# Side-chain edits in a minibinder against UPF0102 protein Tery_0733

The starting design is a helical minibinder of 73 residues that lays its first two helices against a largely helical face of the bacterial UPF0102 protein Tery_0733.

Target sequence: MSLDSSSKSTFISQKIDTGILGEELVAKWLNLEGWQILHRRWQCPWGELDIVATKTTSSLRDSSNYKFPILAFVEVKTRSRGNWDQDGLLAVTESKQAKLWKTAEIFLSDRPELVDYSCRFDVALVRCNYIRKNSQAQKKLSIEQQISELTVDIGNSVELAGYQLVLHNYIASAFIIHLD

Starting design: MSYAQRQGRYWADVMALPPEAKRLYIAVFRAWAEGGQTREAVERALEEAPSPEARRLASELMERFLDLDREAQ

Predicted structure:
Amino acid sequence: MSLDSSSKSTFISQKIDTGILGEELVAKWLNLEGWQILHRRWQCPWGELDIVATKTTSSLRDSSNYKFPILAFVEVKTRSRGNWDQDGLLAVTESKQAKLWKTAEIFLSDRPELVDYSCRFDVALVRCNYIRKNSQAQKKLSIEQQISELTVDIGNSVELAGYQLVLHNYIASAFIIHLD
Amino acid sequence: MSYAQRQGRYWADVMALPPEAKRLYIAVFRAWAEGGQTREAVERALEEAPSPEARRLASELMERFLDLDREAQ
């Protein structure tokens, strides 16, 4: 008797990578805030940058202390539970920070025209929770169409792909928070 | 200082480099990364420095990076 007919294929087709959904949410928010997205999931042998974005002019929401143009390497951390109240500052480990800096320096070596931008690392914190819904209307929109229709503000809930997502916080210049 | 604080100061100092020293430093970093992560690759890249000051600044930052990188392993 063979057991290979049985068992593991039925679940895989139903999973959605919530990290990807969080990245889509953050990319949409960045666009709405006047950023240009240069890359998504940019990779080199040393690592990956979730979002690389530029902003060439200030907006009404920007701190007057920022020097433009800005190049931001944005790390997106997506969690399915609770809150971020205890350690939003610790969402990216020291080991991961070191890898991100090495990866960003390789990125800059490929794009020397960006070296004179004000370069920084930002962290976006996303909550993503599965929601059970009546299925009829949601089945008609592709994920891309759902994303195009989103309006995203920090703290406000949106629905995407059967999940409730919140951009909980956006931490500009996150990796130098401990410098006084 | 903590490891995280030293990482932040390192990055701030890279971003504050005078333009010719910053361009040199990024090129030195690439040469190290692509040249097998050897000191020989760093030294060859530093020979292309446009000035003694740019060489000094890039060399100092590369040593700080190498210390941080070693600690992360």

From binder helix 1, Trp11 reaches a mostly hydrophobic patch formed by target Phe73, Trp101, Ala104, Glu105, Cys119 and Phe121. On helix 2, Ile26 and Phe29 cover the target helix between Lys102 and Ser109, flanked by polar contacts from binder Lys22 and Arg30. Helix 4 meets target Lys102 through Phe65 and Asp69. All structures and binding effects described here are computed, not measured.

## Trial 1: p.Phe29Leu

The predicted effect of p.Phe29Leu on affinity is strongly detrimental. The phenylalanine ring lies against target Lys102, Glu105 and Ile106, whereas the leucine variant cannot be placed reliably on the target. In this background, the interface may depend on the ring's broad surface. The starting design remains the running best.

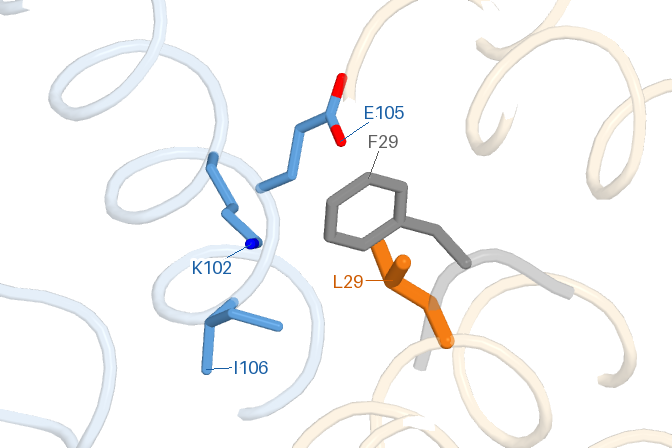
The p.Phe29Leu site, with the old side chain gray, the new one orange, and target Lys102, Glu105 and Ile106 blue. Throughout, dashed lines are the polar contacts of just the one model drawn; the text follows the consensus of the predictions, so the two can differ.

## Trial 2: p.Ile26His

What p.Ile26His produces in the model is essentially unaltered binding. Histidine keeps isoleucine's contacts with target Leu108 and Ser109 and adds a hydrogen bond to Glu105. However, binder Tyr10 leaves that glutamate, and Arg30 loses its bond to the target Ser109 backbone. Gains and losses may cancel, and the edit is not kept.

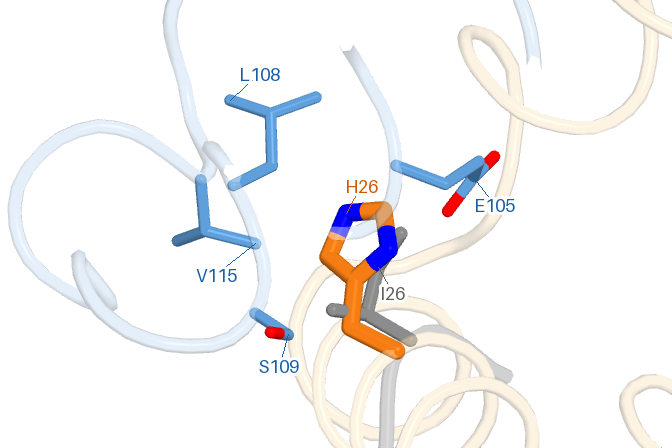
The p.Ile26His site with target Glu105, Leu108, Ser109 and Val115.

## Trial 3: p.Tyr10Leu + p.Ala12Ile

On this prediction, p.Tyr10Leu + p.Ala12Ile would make binding stronger. Leu10 gives up tyrosine's hydrogen bond and packing with target Glu105, while Ile12 grazes target Ile177 where alanine has no lasting contact. On helix 2, Ile26 now reaches target Glu105 and Arg23 meets Val115. The benefit may come from better seating of that helix, though neither edit can be credited alone. Both enter the running best.

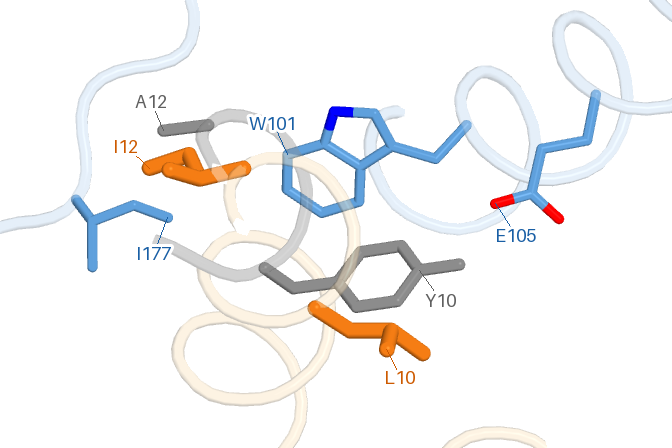
The p.Tyr10Leu + p.Ala12Ile sites with target Trp101, Glu105 and Ile177.

## Trial 4: p.Lys22Arg

Once p.Lys22Arg is introduced, the modelled interaction weakens. Like lysine, arginine rests against target Val115 and donates a hydrogen bond to its backbone, and it adds a salt bridge to Asp116. These contacts do not explain the loss. Lys22 stays.

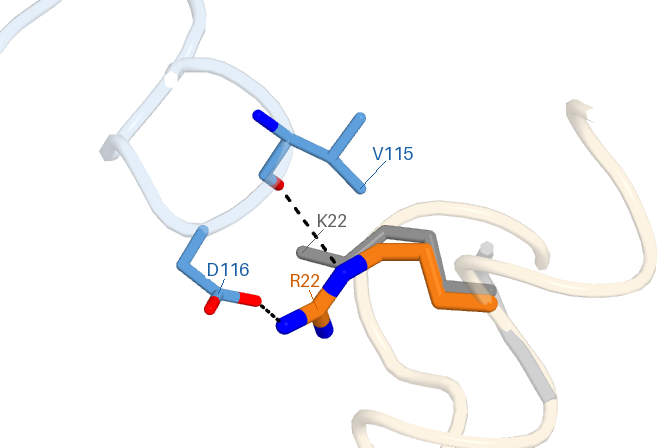
The p.Lys22Arg site beside target Val115 and Asp116.

## Trial 5: p.Trp11Tyr

The computed effect of p.Trp11Tyr on affinity is severely detrimental. Tryptophan spans target Trp101, Ala104, Glu105, Cys119 and Phe121, but with tyrosine no dependable bound arrangement emerges. A plausible reason is that tyrosine points a hydroxyl into a largely nonpolar patch, where burial without a partner is costly. Trp11 is retained.

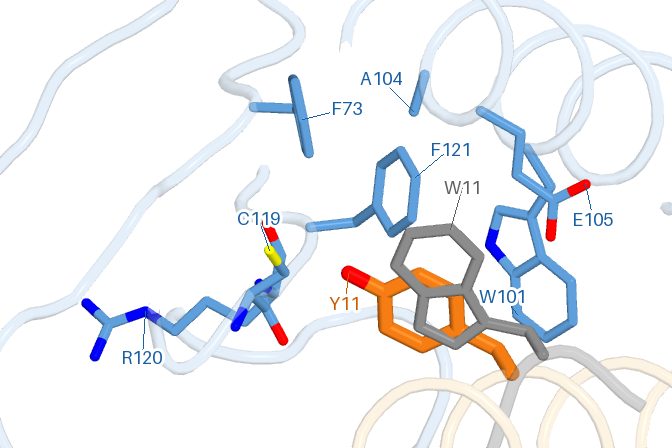
The p.Trp11Tyr site among target Phe73, Trp101, Ala104, Glu105, Cys119 and Phe121.

## Trial 6: p.Gln5Met

The p.Gln5Met edit is predicted to produce much weaker binding. Gln5, early in helix 1, touches Ile177 in a loop near the target's C terminus, and the methionine variant has no reliable placement. That modest contact does not account for so large a loss. The edit is dropped.

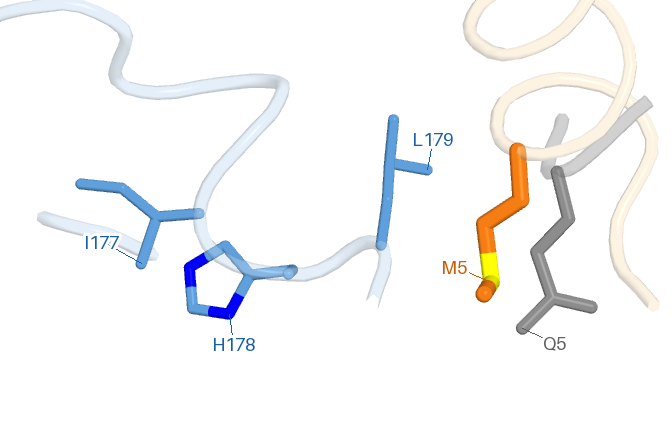
The p.Gln5Met site near target Ile177, His178 and Leu179.

## Trial 7: p.Met15Ile

On this prediction, p.Met15Ile would make binding weaker. Either side chain reaches from helix 1 to Cys119 on a target strand, and binder Trp32 gains contact with target Lys102. Beta-branched isoleucine may fit less comfortably than flexible methionine, although the contacts show no defect. Met15 stays.

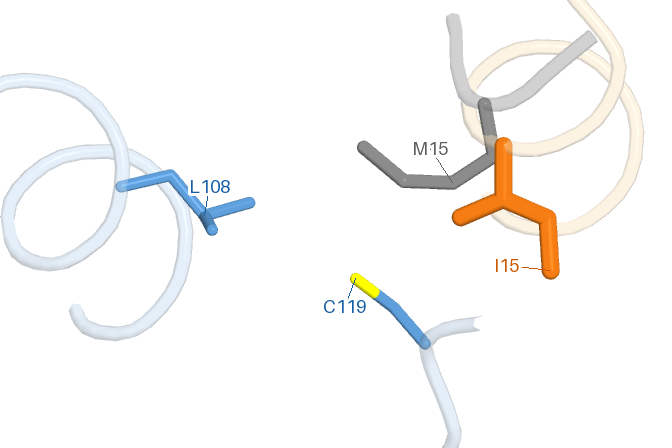
The p.Met15Ile site with target Leu108 and Cys119.

## Trial 8: p.Ile26Phe

Once p.Ile26Phe is introduced, the predicted interaction strengthens greatly. The ring preserves contact with target Glu105, Leu108 and Ser109 and extends to Val115. Around it, binder Trp11 gains target Leu108, binder Tyr25 hydrogen-bonds to Glu105, and binder Phe29 exchanges Lys102 for Ser109. The larger nonpolar surface probably fills the space between the helices more completely, outweighing losses such as binder Gln7's contact with Trp101. This variant becomes the running best.

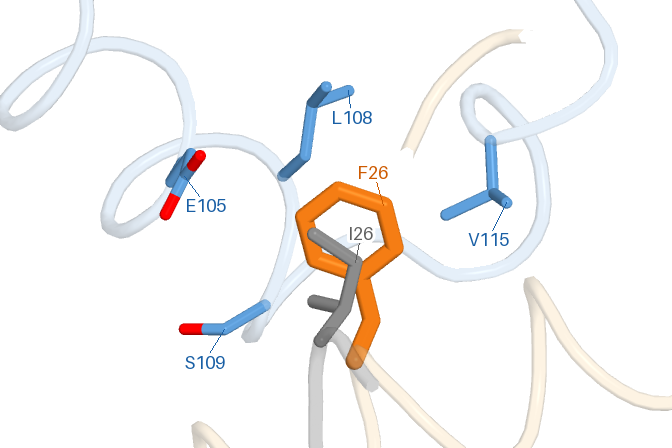
The p.Ile26Phe site with target Glu105, Leu108, Ser109 and Val115.

## Trial 9: p.Arg9Ile + p.Phe29Tyr

The expected effect of p.Arg9Ile + p.Phe29Tyr on affinity is strongly detrimental. Arg9 lies against target Leu179, whereas Ile9 only brushes Trp101 and Ile177. Tyr29 keeps packing with target Glu105 and Ile106 and hydrogen-bonds to the former, but loses Ser109. Reduced packing at either site could be responsible. Neither edit is kept.

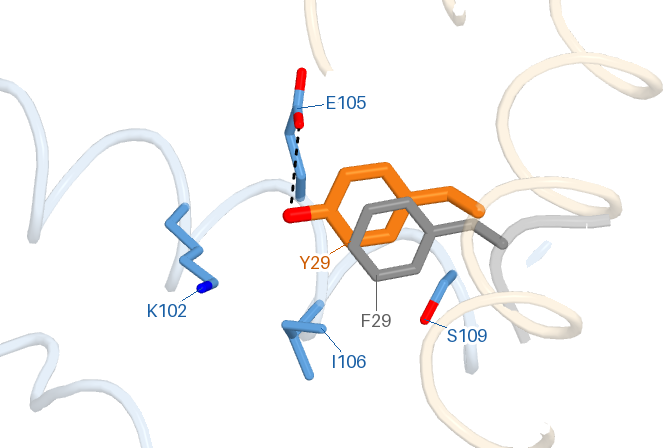
The p.Phe29Tyr site with target Lys102, Glu105, Ile106 and Ser109.

## Trial 10: p.Phe26Leu

What p.Phe26Leu produces is weaker computed binding. Leucine still covers target Glu105, Leu108 and Ser109 but falls short of Val115. Binder Tyr25 loses its hydrogen bond to Glu105, and binder Arg23 its salt bridge to Asp116, although some new packing appears elsewhere. Position 26 seems to need phenylalanine's reach as well as its hydrophobicity, and Phe26 stays.

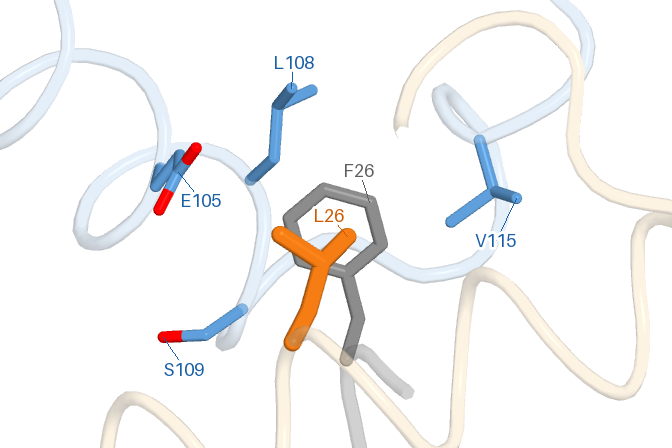
The p.Phe26Leu site with target Glu105, Leu108, Ser109 and Val115.

## Trial 11: p.Gln5Glu + p.Trp11Phe

On this prediction, p.Gln5Glu + p.Trp11Phe would leave binding about the same. Glu5 settles against target Ile177, which glutamine only grazes in the running best. Phe11 keeps all of tryptophan's partners except target Phe73, while binder Met15 gains Leu108 and Val115. A ring without a hydroxyl thus appears acceptable at position 11, though the two edits could offset each other. The running best is unchanged.

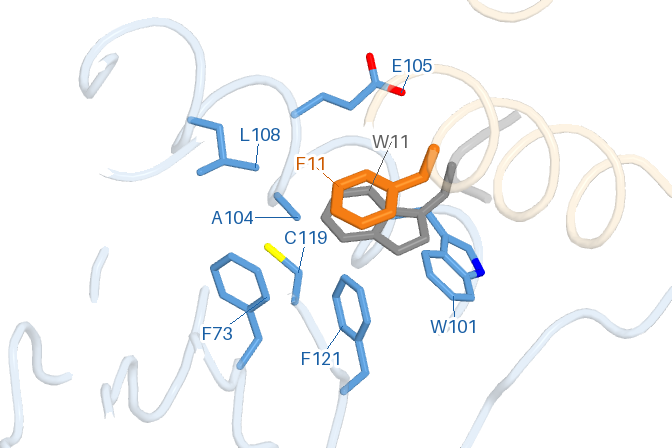
The p.Trp11Phe site among target Phe73, Trp101, Leu108, Cys119 and Phe121.

## Trial 12: p.Asp13Glu

Once p.Asp13Glu is introduced, the modelled interaction persists essentially unaltered. Neither acid makes lasting contact with the target from this helix 1 position, so an extra methylene with the same charge presumably matters little. Asp13 is retained.

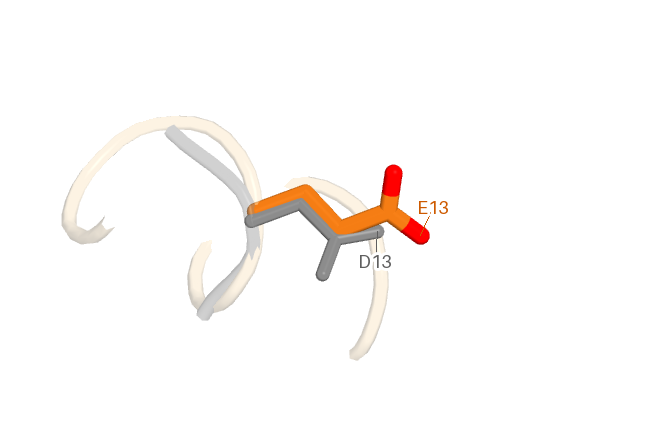
The p.Asp13Glu site, with no target residue close enough to be drawn.

## Trial 13: p.Arg9Phe + p.Trp11Leu

The predicted effect of p.Arg9Phe + p.Trp11Leu on affinity is highly detrimental. Phe9 maintains arginine's contact with target Leu179. Leu11 holds only target Trp101 and Glu105, losing Phe73, Ala104, Leu108, Cys119 and Phe121. An underfilled hydrophobic patch is a likely explanation, but a contribution from position 9 cannot be excluded. Both edits are dropped.

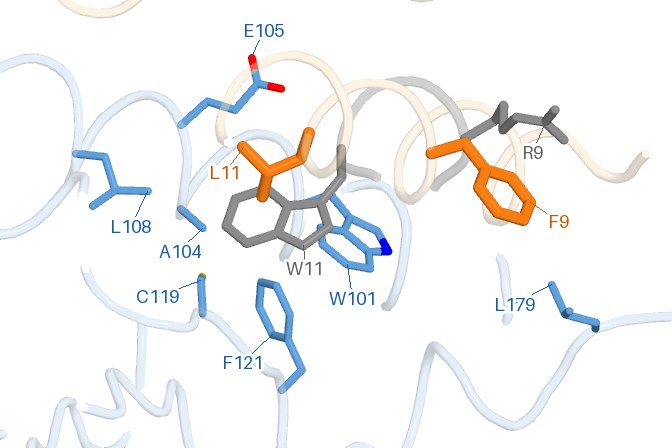
The p.Arg9Phe + p.Trp11Leu sites with target Trp101, Glu105, Leu108, Phe121 and Leu179.

## Trial 14: p.Trp11Phe + p.Phe29Tyr

Together, p.Trp11Phe + p.Phe29Tyr produce weaker predicted binding. Phe11 again misses target Phe73, while Tyr29 keeps phenylalanine's contacts with target Glu105, Ile106 and Ser109. Binder Arg30 trades its salt bridge to Asp110 for a hydrogen bond to the Ser109 backbone. The tolerance of Phe11 in trial 11 casts suspicion on the tyrosine, but neither edit is tested alone. The running best stands.

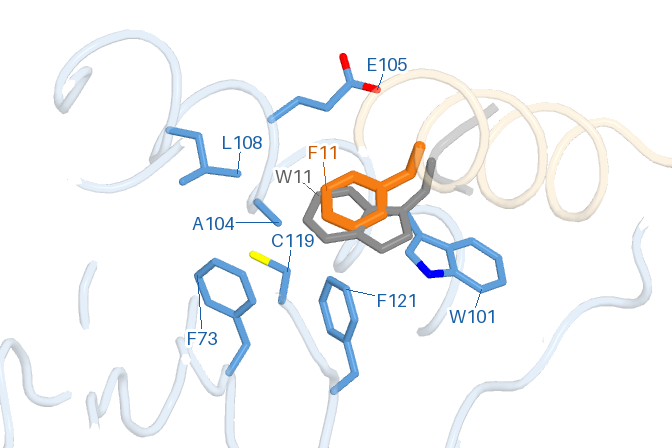
The p.Trp11Phe site with target Phe73, Trp101, Ala104, Leu108 and Phe121.

## Trial 15: p.Lys22Gln

On this prediction, p.Lys22Gln would make binding far weaker. Lysine lies along target Val115 and bonds to its backbone, whereas the glutamine variant adopts no trustworthy bound position. A shorter, neutral side chain may be unable to secure this edge of the interface beside the target's acidic Asp116. Lys22 stays.

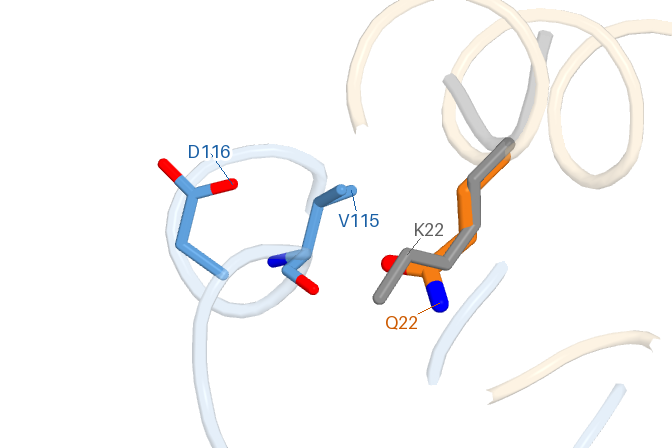
The p.Lys22Gln site beside target Val115 and Asp116.

## Trial 16: p.Phe29Leu

Once p.Phe29Leu is introduced into the present running best, the computed interaction strengthens. Leucine keeps the ring's contacts with target Glu105, Ile106 and Ser109. Binder Gln7 gains target Trp101 and Lys102, and binder Lys22 forms a salt bridge to Asp116, while binder Arg30 loses its bridge to Asp110.

The same edit is strongly unfavorable in trial 1, before Leu10, Ile12 and Phe26 are present. Possibly Phe26, about one helical turn away, now supplies the aromatic bulk, so that a smaller neighbor lets the binder settle better. The edit is carried forward.

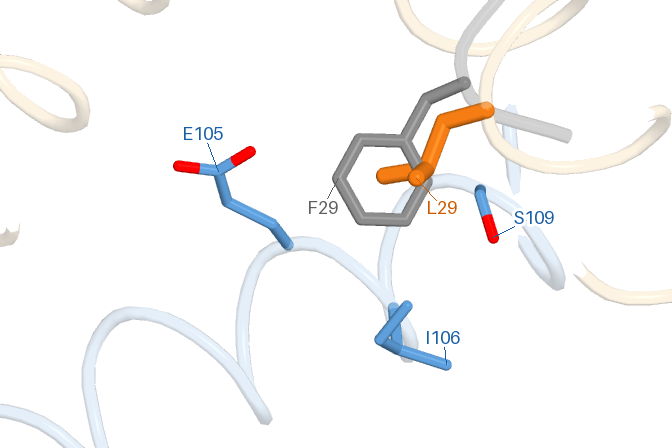
The p.Phe29Leu site with target Glu105, Ile106 and Ser109.

## Trial 17: p.Tyr25Lys

No appreciable effect on affinity is expected from p.Tyr25Lys. Tyrosine's hydrogen bond and packing with target Glu105 give way to a salt bridge, and binder Arg30 regains its bridge to target Asp110. The glutamate appears to accept either a neutral donor or a positive charge from this helix 2 position. Tyr25 is retained.

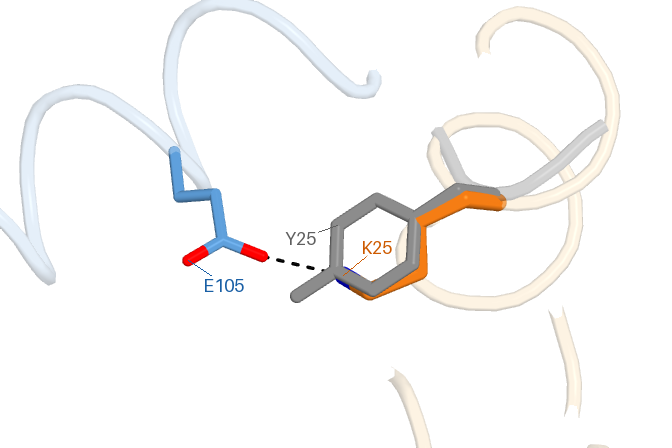
The p.Tyr25Lys site beside target Glu105.

## The final design and the target's preferences

The best design overall comes from trial 16 and carries p.Tyr10Leu + p.Ala12Ile + p.Ile26Phe + p.Phe29Leu. Its predicted binding is far stronger than that of the starting design, and its interface is modelled with confidence.

Final design: MSYAQRQGRLWIDVMALPPEAKRLYFAVLRAWAEGGQTREAVERALEEAPSPEARRLASELMERFLDLDREAQ

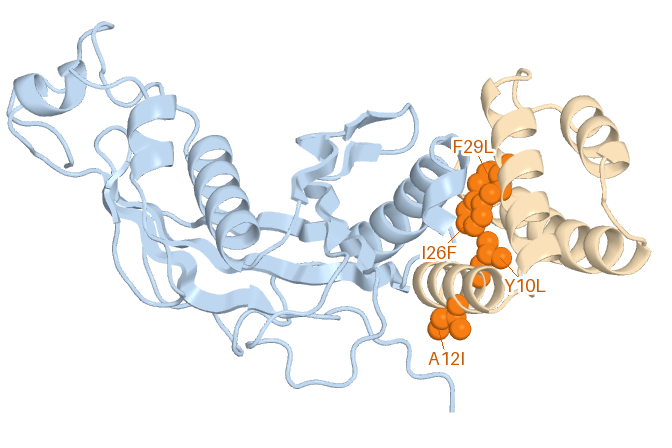
The whole final complex, with the target pale blue, the binder pale orange, and side chains that differ from the start as orange spheres.

The predictions favor an interface built on two aromatic side chains. Binder position 11 suits tryptophan, and perhaps phenylalanine, reaching past target Trp101 to the strand residues Cys119 and Phe121. Position 26 suits phenylalanine, which spans target Glu105 to Val115 and outperforms isoleucine and leucine. Position 29 needs a hydrophobic side chain matched to its surroundings: phenylalanine in the starting design, leucine in the final one.

Around this core, the predictions favor binder Lys22 at the target Val115 backbone, flexible Met15 against target Cys119, and binder Leu10 and Ile12 as a pair. Position 25 can meet target Glu105 with tyrosine or lysine, and position 13 accepts either acid.

They disfavor tyrosine at position 11, methionine at 5, isoleucine at 15, and glutamine or arginine at 22. Variants carrying Leu11, Tyr29 or a hydrophobic replacement for Arg9 also fare poorly, though only paired edits support this. An added hydrogen bond or salt bridge is no assurance of tighter predicted binding, and the largest gain accompanies fuller nonpolar coverage of the target helix.